Mutating an antibody Fv against an ArsR/SmtB family regulator

The target, an ArsR/SmtB family transcription factor from the Bacillus amyloliquefaciens group: MEKAEINHIIDFLKLLSDKSKFKILILLSHKKMYANEIAEQLNLTNATISHHMRILTLQGLVESTRNQNKTYYYLNSSKFDSLLNGLLKKFKAVPGLDGDE

The starting antibody: VH: EVKLHQSGAELVNPGASVKISCKAPGYTSNLGNIEWVKQRPGHGLEWIGEIQSSSGKTNYNEKFKDKATFTADTSSNTAYMQLSSLTSDDSAVYYCAKYPFPYWGQGTTVTVSS VL: DIELTQSPSSMYASLGERVTITCKASQDVDDDVNWFQQKPGKSPKTLIYHATLLDDGVPSRFSGSGSGQDYSLIISSLEFEDMGIYYCLQDDSIPDTFGGGTKLELK

The predicted pose of the binder on its target:
Amino acid sequence: MEKAEINHIIDFLKLLSDKSKFKILILLSHKKMYANEIAEQLNLTNATISHHMRILTLQGLVESTRNQNKTYYYLNSSKFDSLLNGLLKKFKAVPGLDGDE
Amino acid sequence: EVKLHQSGAELVNPGASVKISCKAPGYTSNLGNIEWVKQRPGHGLEWIGEIQSSSGKTNYNEKFKDKATFTADTSSNTAYMQLSSLTSDDSAVYYCAKYPFPYWGQGTTVTVSS
Amino acid sequence: DIELTQSPSSMYASLGERVTITCKASQDVDDDVNWFQQKPGKSPKTLIYHATLLDDGVPSRFSGSGSGQDYSLIISSLEFEDMGIYYCLQDDSIPDTFGGGTKLELK
Repeated sequence: MEKAEINHIIDFLKLLSDKSKFKILILLSHKKMYANEIAEQLNLTNATISHHMRILTLQGLVESTRNQNKTYYYLNSSKFDSLLNGLLKKFKAVPGLDGDE
Repeated sequence: EVKLHQSGAELVNPGASVKISCKAPGYTSNLGNIEWVKQRPGHGLEWIGEIQSSSGKTNYNEKFKDKATFTADTSSNTAYMQLSSLTSDDSAVYYCAKYPFPYWGQGTTVTVSS
Repeated sequence: DIELTQSPSSMYASLGERVTITCKASQDVDDDVNWFQQKPGKSPKTLIYHATLLDDGVPSRFSGSGSGQDYSLIISSLEFEDMGIYYCLQDDSIPDTFGGGTKLELK
């Protein structure tokens, strides 16, 4: 259980360490966007955005909704916040200082 | 290995209904968008539709809108497809897949008896 | 509905041969083309997404190309394990549609 939780946090950190994924997550924290809008704003190809969106979607950080013949993306805010809080808890959870075992 | 587990084969009478399950065991965050696909022997693959598990929003292929009904239970990480008013044309293997298609279920064979 | 015309419907090829399978859409699908491999009795396996991107774990001998209405799956050097049926799919517009499939058999 704890080992699986740490692995999820590490996977989250690996995703954030990618500059393009980091910028995508920042954009989507402000509004939902179509893939071509993200590509245009970050000056990346549609193929590069499709690659990043596939990974972010499979990790559950981003969700998609198909509207007729277009797909837009948005941040899974609850999961994003949960992972951030989990990270913060790990740095605050010092043995003997965490307010008890 | 297999990321989606579907319910077992069904042998049913004409006019009956069947409900196929698609479960993502061991997955922690969400079910995501689940796609449903029909494969008849010798007829290739047909897209039935999809469900966004978080919102319940569905998109149906018009051909199947009166045949299939999608639901999802996020607490059990399981999507369902109910097929109604079954005929011999509904005898097929039915697949679920997670959008954007990295994972497919093993398939559920539905046989409608004559 | 967007029609995908897949060619050829079946073919024979020798080990080590370069194989090309085509998928022609009835309209521009904006590179939203996926390729799947299906072996007898098995579920489909994703090979290519967004026309050109290789899915995780897929051998590098597979590649995708094309734009607009014309897309191809290429196997640079055929191996025995590549026998099966190949399908293209467009997910640009609802409803999603599949090509008719290409059965690839060893010569």

The site spanned a target helix bearing Ala47, Ser50, His51, Arg54 and Leu58, and a strand running from Glu63 to Arg66. Antibody residues are marked heavy or light and numbered sequentially along each chain; all others are the target's. Every structure and binding change here came from computation, not observation. Each variant was compared with the incumbent, the best design so far.

The first variant changed heavy Glu50 to Asp and heavy Tyr99 to Leu. The glutamate had formed a salt bridge with Arg66, while the tyrosine grazed Thr57, Ser64 and Arg66. The pair was predicted to weaken binding greatly, and no reliable pose emerged. Aspartate keeps the charge but may have been too short to reach Arg66.

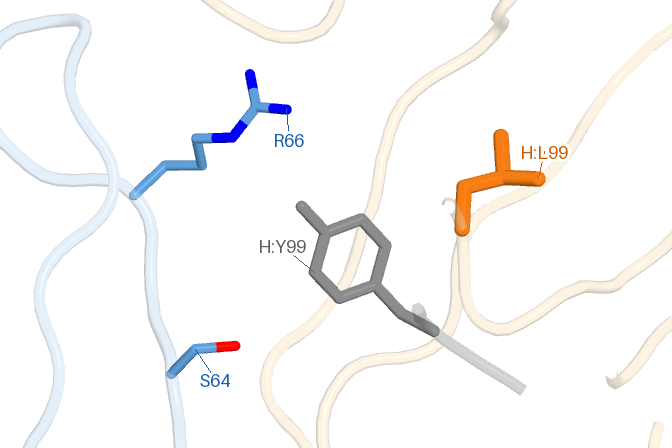
Heavy Tyr99 to Leu near Ser64 and Arg66, with the old side chain gray, the new one orange and target residues blue. Each close-up shows one of several predicted models, with close polar atoms joined by dashes; the text counts only contacts that most of the models share.

Next came heavy Gln52 to Arg, heavy Pro102 to Phe and light Tyr49 to Trp. The glutamine had hydrogen-bonded to Thr65, Tyr74 and the Ser64 backbone, and the proline lay against Leu58. The tyrosine rested on His51 and Arg54, hydrogen-bonding to the former. The predicted effect was strongly negative, leaving the placement uncertain. All three replacements were larger, so crowding was plausible.

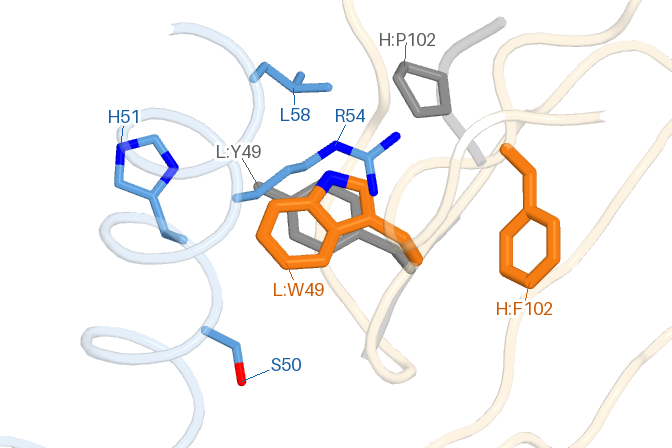
Light Tyr49 to Trp and heavy Pro102 to Phe, overlaid on the earlier pose near His51, Arg54 and Leu58.

Heavy Tyr103 to Asn was paired with light Leu53 to Lys. The tyrosine had brushed Leu58, and the leucine sat against Ala47 and His51. The modelled interaction got much weaker, with no dependable structure. Lysine may have suited that uncharged patch poorly, though losing the aromatic ring could also have mattered.

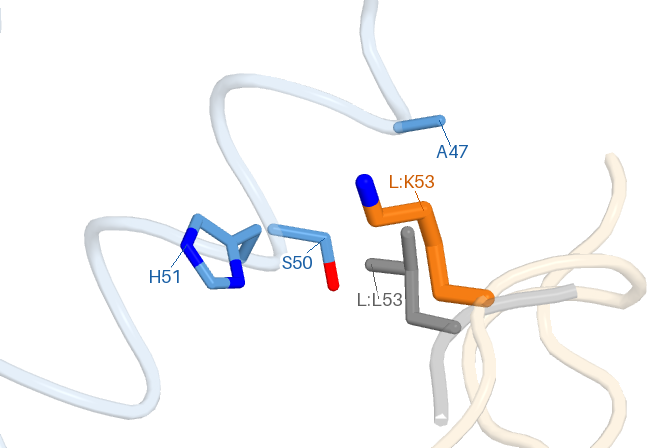
Light Leu53 to Lys beside Ala47, Ser50 and His51.

Light Asp55 to Trp, on its own, replaced a salt-bridge partner of Arg54. This was expected to hurt badly, and the antibody found no convincing position. In this setting, a bulky neutral ring apparently could not make up for the charge pair.

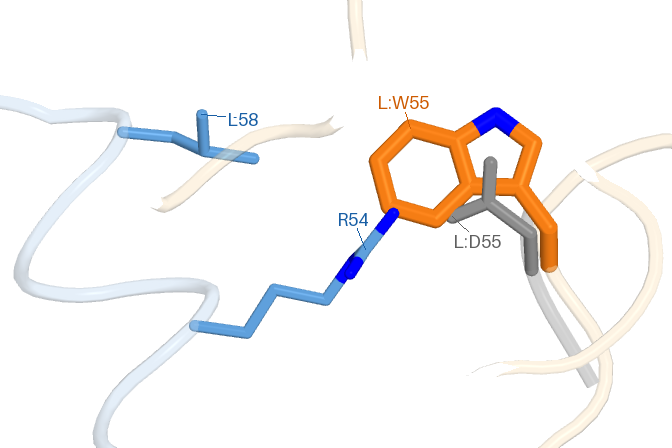
Light Asp55 to Trp, overlaid on the earlier pose near Arg54 and Leu58.

Another variant combined heavy Pro100 to Ser with light Ser93 to Ala. The proline had nestled against Arg54 and Leu58, its backbone hydrogen-bonding to Arg54; the serine only skimmed Asn69. These mutations were predicted to destabilize the complex severely, and no pose was trustworthy. Proline restricts the backbone, so replacing it may have loosened heavy CDR3.

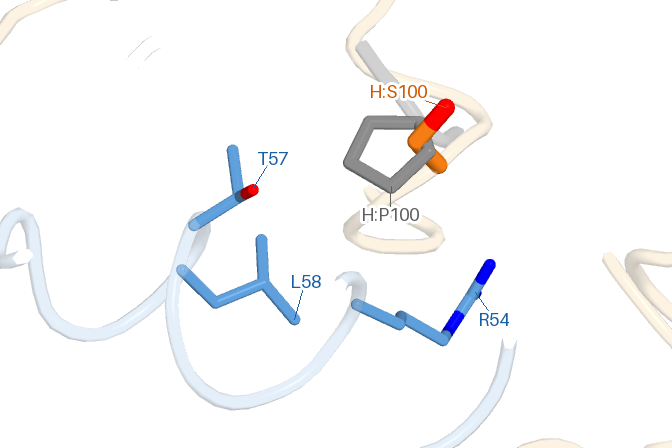
Heavy Pro100 to Ser, overlaid on the earlier pose near Arg54, Thr57 and Leu58.

Heavy Thr28 to Ile altered a residue that just reached His8. Predicted binding was essentially unchanged, and the incumbent stayed. Isoleucine made no consistent contact, and heavy Lys98 stopped packing on Leu58. Extra hydrophobic surface seemed to find no partner here.

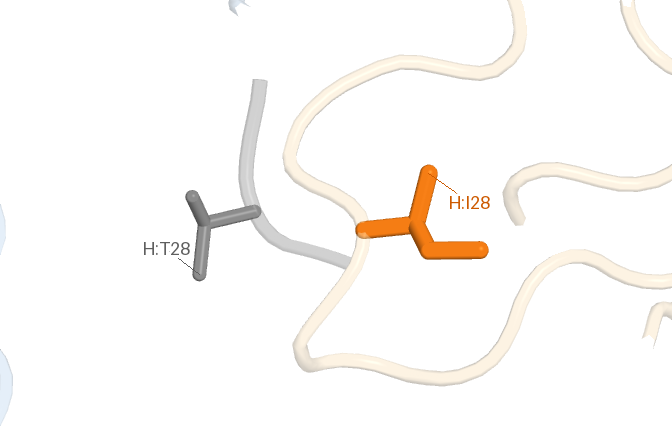
Heavy Thr28 to Ile, with the old antibody overlaid on the new pose and no target residue close enough to draw.

Heavy Thr28 to Asp tested the same marginal contact with His8. The predicted effect was positive, making this the incumbent. Aspartate packed against His8 and heavy Gln52 gained a hydrogen bond to Glu63, although heavy Lys98 again left Leu58. A carboxylate may have been a better neighbour for the polar histidine ring.

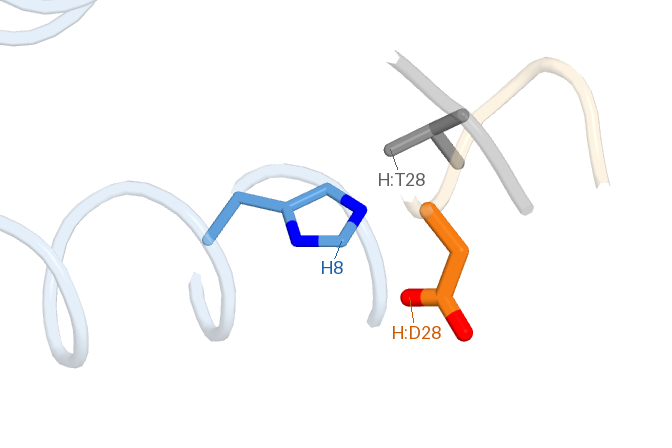
Heavy Thr28 to Asp beside His8.

On that background came heavy Asn30 to His and light Asp91 to Thr. The asparagine had lightly touched Gly60 and Asn76, and the aspartate by now only grazed Arg66. The modelled interaction got stronger, and both were carried forward. Histidine settled onto Gly60, threonine remained marginal, and heavy Gln52 traded its Glu63 hydrogen bond for one to Thr65. Glycine leaves backbone exposed for a flat ring to cover, a plausible gain, though neither mutation was tested alone.

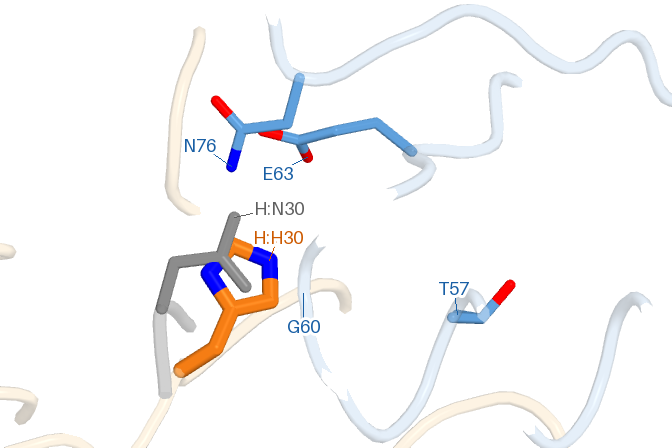
Heavy Asn30 to His among Thr57, Gly60, Glu63 and Asn76.

Light Asp55 to Trp was then applied to this incumbent, where the aspartate still paired with Arg54. It was predicted to weaken binding sharply and gave no credible complex. The mutations accepted so far evidently did not compensate for the swap.

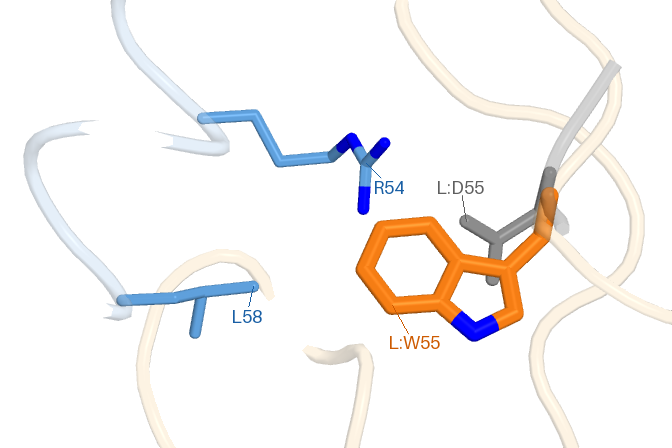
Light Asp55 to Trp beside Arg54 and Leu58.

Light Asp55 to Tyr replaced the same salt bridge with a smaller ring bearing a hydroxyl. This was also expected to hurt greatly, and the pose was unresolved. With this arrangement of the loops, Arg54 seemed to prefer an acid to either aromatic.

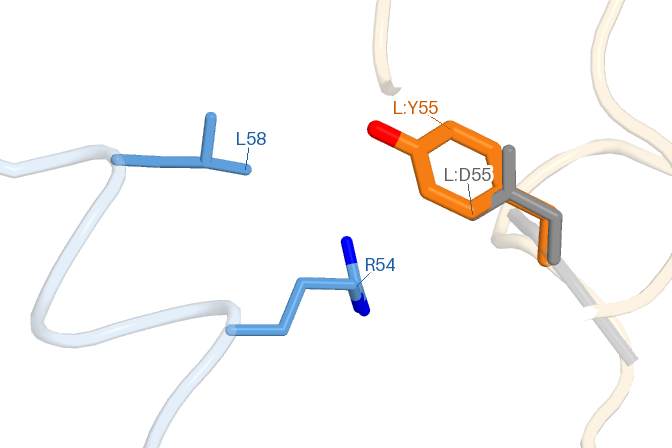
Light Asp55 to Tyr beside Arg54 and Leu58.

Light Thr91 to Trp enlarged a residue at the fringe of Arg66. The modelled interaction became far weaker, without a reliable placement. A faint contact need not mean spare room, and tryptophan may have crowded the acids surrounding that arginine.

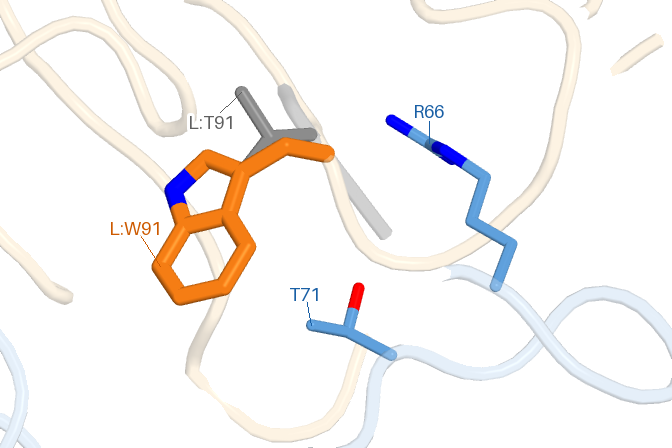
Light Thr91 to Trp near Arg66 and Thr71.

The next variant carried heavy Asn59 to Gln, heavy Pro100 to Thr and light Tyr49 to Phe. The asparagine had hydrogen-bonded to the Arg66 backbone. The proline packed on Arg54 and bonded to it through its backbone, while the tyrosine lay on His51 and Arg54, bonding to His51. The predicted effect was heavily negative, with no settled pose. Modest as they looked, the mutations changed an amide's reach, freed a backbone and removed a hydroxyl, any of which could have been costly.

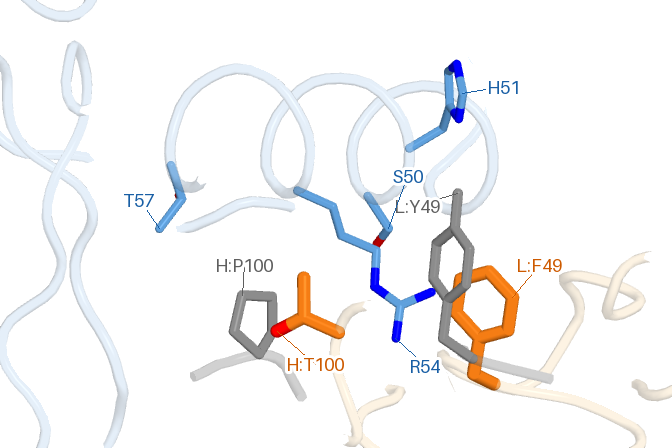
Light Tyr49 to Phe and heavy Pro100 to Thr near Ser50, His51, Arg54 and Thr57.

Heavy Glu35 to Ser, light Leu53 to Arg and light Asp96 to Tyr followed together. Both acids had formed salt bridges with Arg66, and the leucine covered Ala47 and His51. The set was predicted to destabilize the complex greatly, and no convincing structure resulted. Stripping negative charge from around Arg66 was a likely cause, although position 53 had also turned basic again.

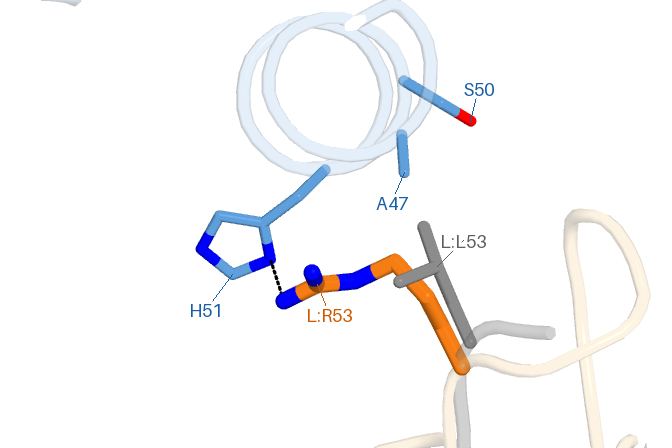
Light Leu53 to Arg beside Ala47, Ser50 and His51.

Light Asp55 to Trp was next combined with light Asp92 to Leu. The first aspartate had paired with Arg54; the second skirted Gln68, Asn69 and Lys70. This was expected to hurt, and the incumbent stood. Tryptophan did pack on Arg54 and Leu58, but leucine only brushed Gln68 and Asn69, and light His50 lost its hydrogen bond to Ser50. The ring could therefore fit, though its packing apparently did not repay the polar losses.

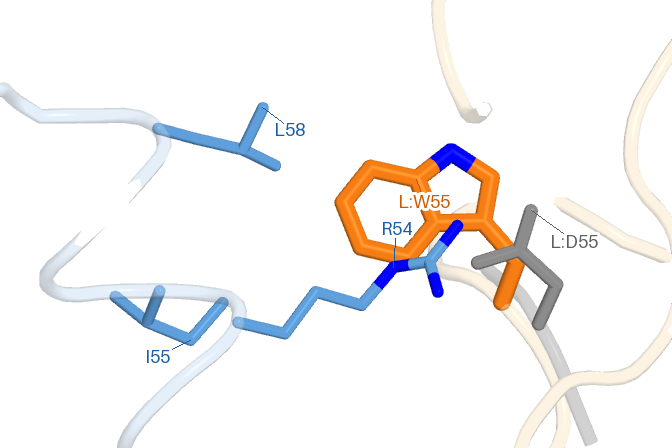
Light Asp55 to Trp near Arg54, Ile55 and Leu58.

Heavy Asp28 to Phe came with light Tyr49 to Arg and light Leu53 to Ile. The aspartate had rested on His8, the tyrosine on His51 (with a hydrogen bond) and Arg54, and the leucine on Ala47 and His51. The modelled interaction weakened drastically, leaving no dependable pose. Placing an arginine against Arg54 may have caused repulsion, but the mutations could not be separated.

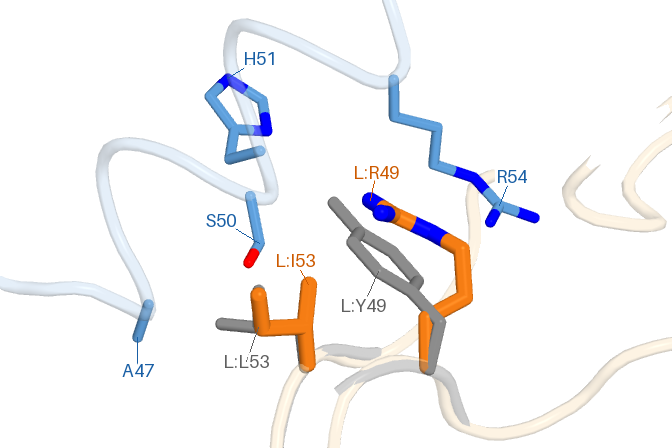
Light Tyr49 to Arg and light Leu53 to Ile, overlaid on the earlier pose near Ala47, Ser50, His51 and Arg54.

Another combination was heavy Asp28 to Pro, heavy Tyr99 to Thr and light Asp55 to Trp. In the incumbent, these residues respectively packed on His8, packed on Arg66 and formed a salt bridge with Arg54. Together the mutations were predicted to strengthen binding, and all three were kept.

The antibody shifted on the target. Tryptophan lay against Arg54, while proline grazed Leu58 and Gln59, and threonine grazed Ser64 and Arg66. Heavy Val2 now packed on Leu58, heavy Phe101 packed on Ser50, and heavy Tyr27 hydrogen-bonded to Asp11. Lost were the salt bridge from heavy Glu35 to Arg66 and the hydrogen bonds from heavy Gln52 to Thr65 and heavy Asn59 to the Arg66 backbone. Since the tryptophan had been unfavorable alone, the heavy mutations probably allowed a pose that accommodated it.

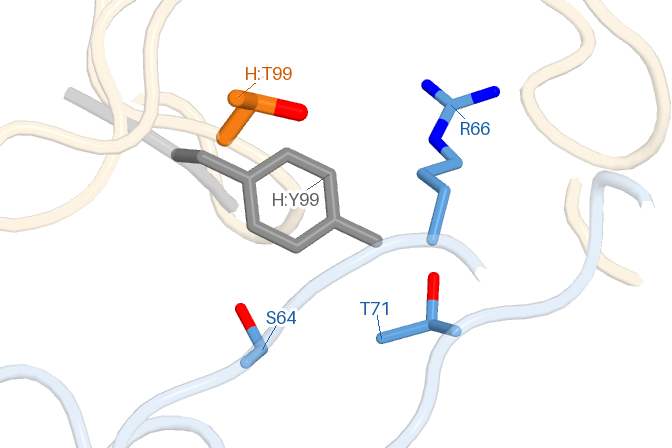
Heavy Tyr99 to Thr near Ser64, Arg66 and Thr71.

From there came heavy His30 to Trp, heavy Gln52 to Tyr and light Asp96 to Phe. The histidine had covered Gly60, the glutamine hydrogen-bonded to Tyr74 and the Ser64 backbone, and the aspartate paired with Arg66. The predicted effect was strongly negative, with no trustworthy placement. Large rings probably could not reproduce those polar contacts.

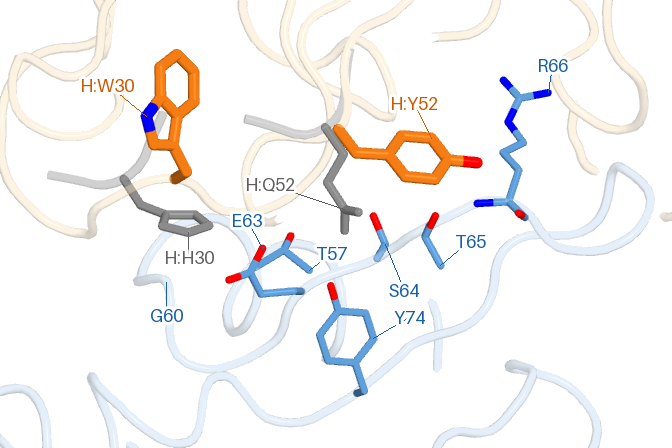
Heavy His30 to Trp and heavy Gln52 to Tyr, overlaid on the earlier pose near Gly60, Ser64, Arg66 and Tyr74.

The best design thus carried heavy Pro28, His30 and Thr99 with light Trp55 and Thr91. It had a confidently modelled interface and was predicted to bind far better than the starting antibody.

Its sequence: VH: EVKLHQSGAELVNPGASVKISCKAPGYPSHLGNIEWVKQRPGHGLEWIGEIQSSSGKTNYNEKFKDKATFTADTSSNTAYMQLSSLTSDDSAVYYCAKTPFPYWGQGTTVTVSS VL: DIELTQSPSSMYASLGERVTITCKASQDVDDDVNWFQQKPGKSPKTLIYHATLLWDGVPSRFSGSGSGQDYSLIISSLEFEDMGIYYCLQTDSIPDTFGGGTKLELK

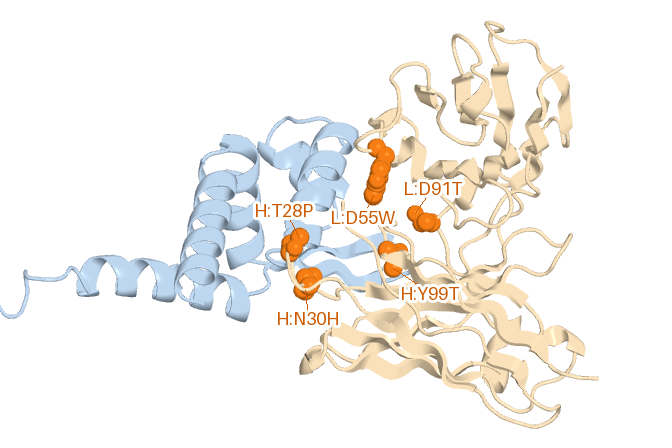
The final complex, with the target pale blue, the antibody pale orange and side chains differing from the start as orange spheres.

For this target, the predictions favored acids facing its basic residues: heavy Glu50 and light Asp96 at Arg66, light Asp56 at Arg54, and light Asp30 and Asp92 at Lys70. Along the strand they favored hydrogen-bonding side chains, namely heavy Asn33, Gln52 and Lys57. The helix was covered by rings and aliphatic groups, with light Tyr49, His50 and Leu53 around Ala47 to His51, heavy Phe101 on Ser50, Met53 and Arg54, and heavy Val2 and Tyr103 on Leu58. Heavy Tyr27 and His30 extended the interface to Asp11 and Gly60.

The predictions disfavored tryptophan at light 91, and aromatics at light 55 unless the pose was remodelled too. They also went against variants that removed or shortened the acids at heavy 50 or light 96, replaced heavy Gln52, heavy Pro100 or light Tyr49, or made light 53 basic. Those mutations always came in combinations, so they are cautions rather than individually established rules.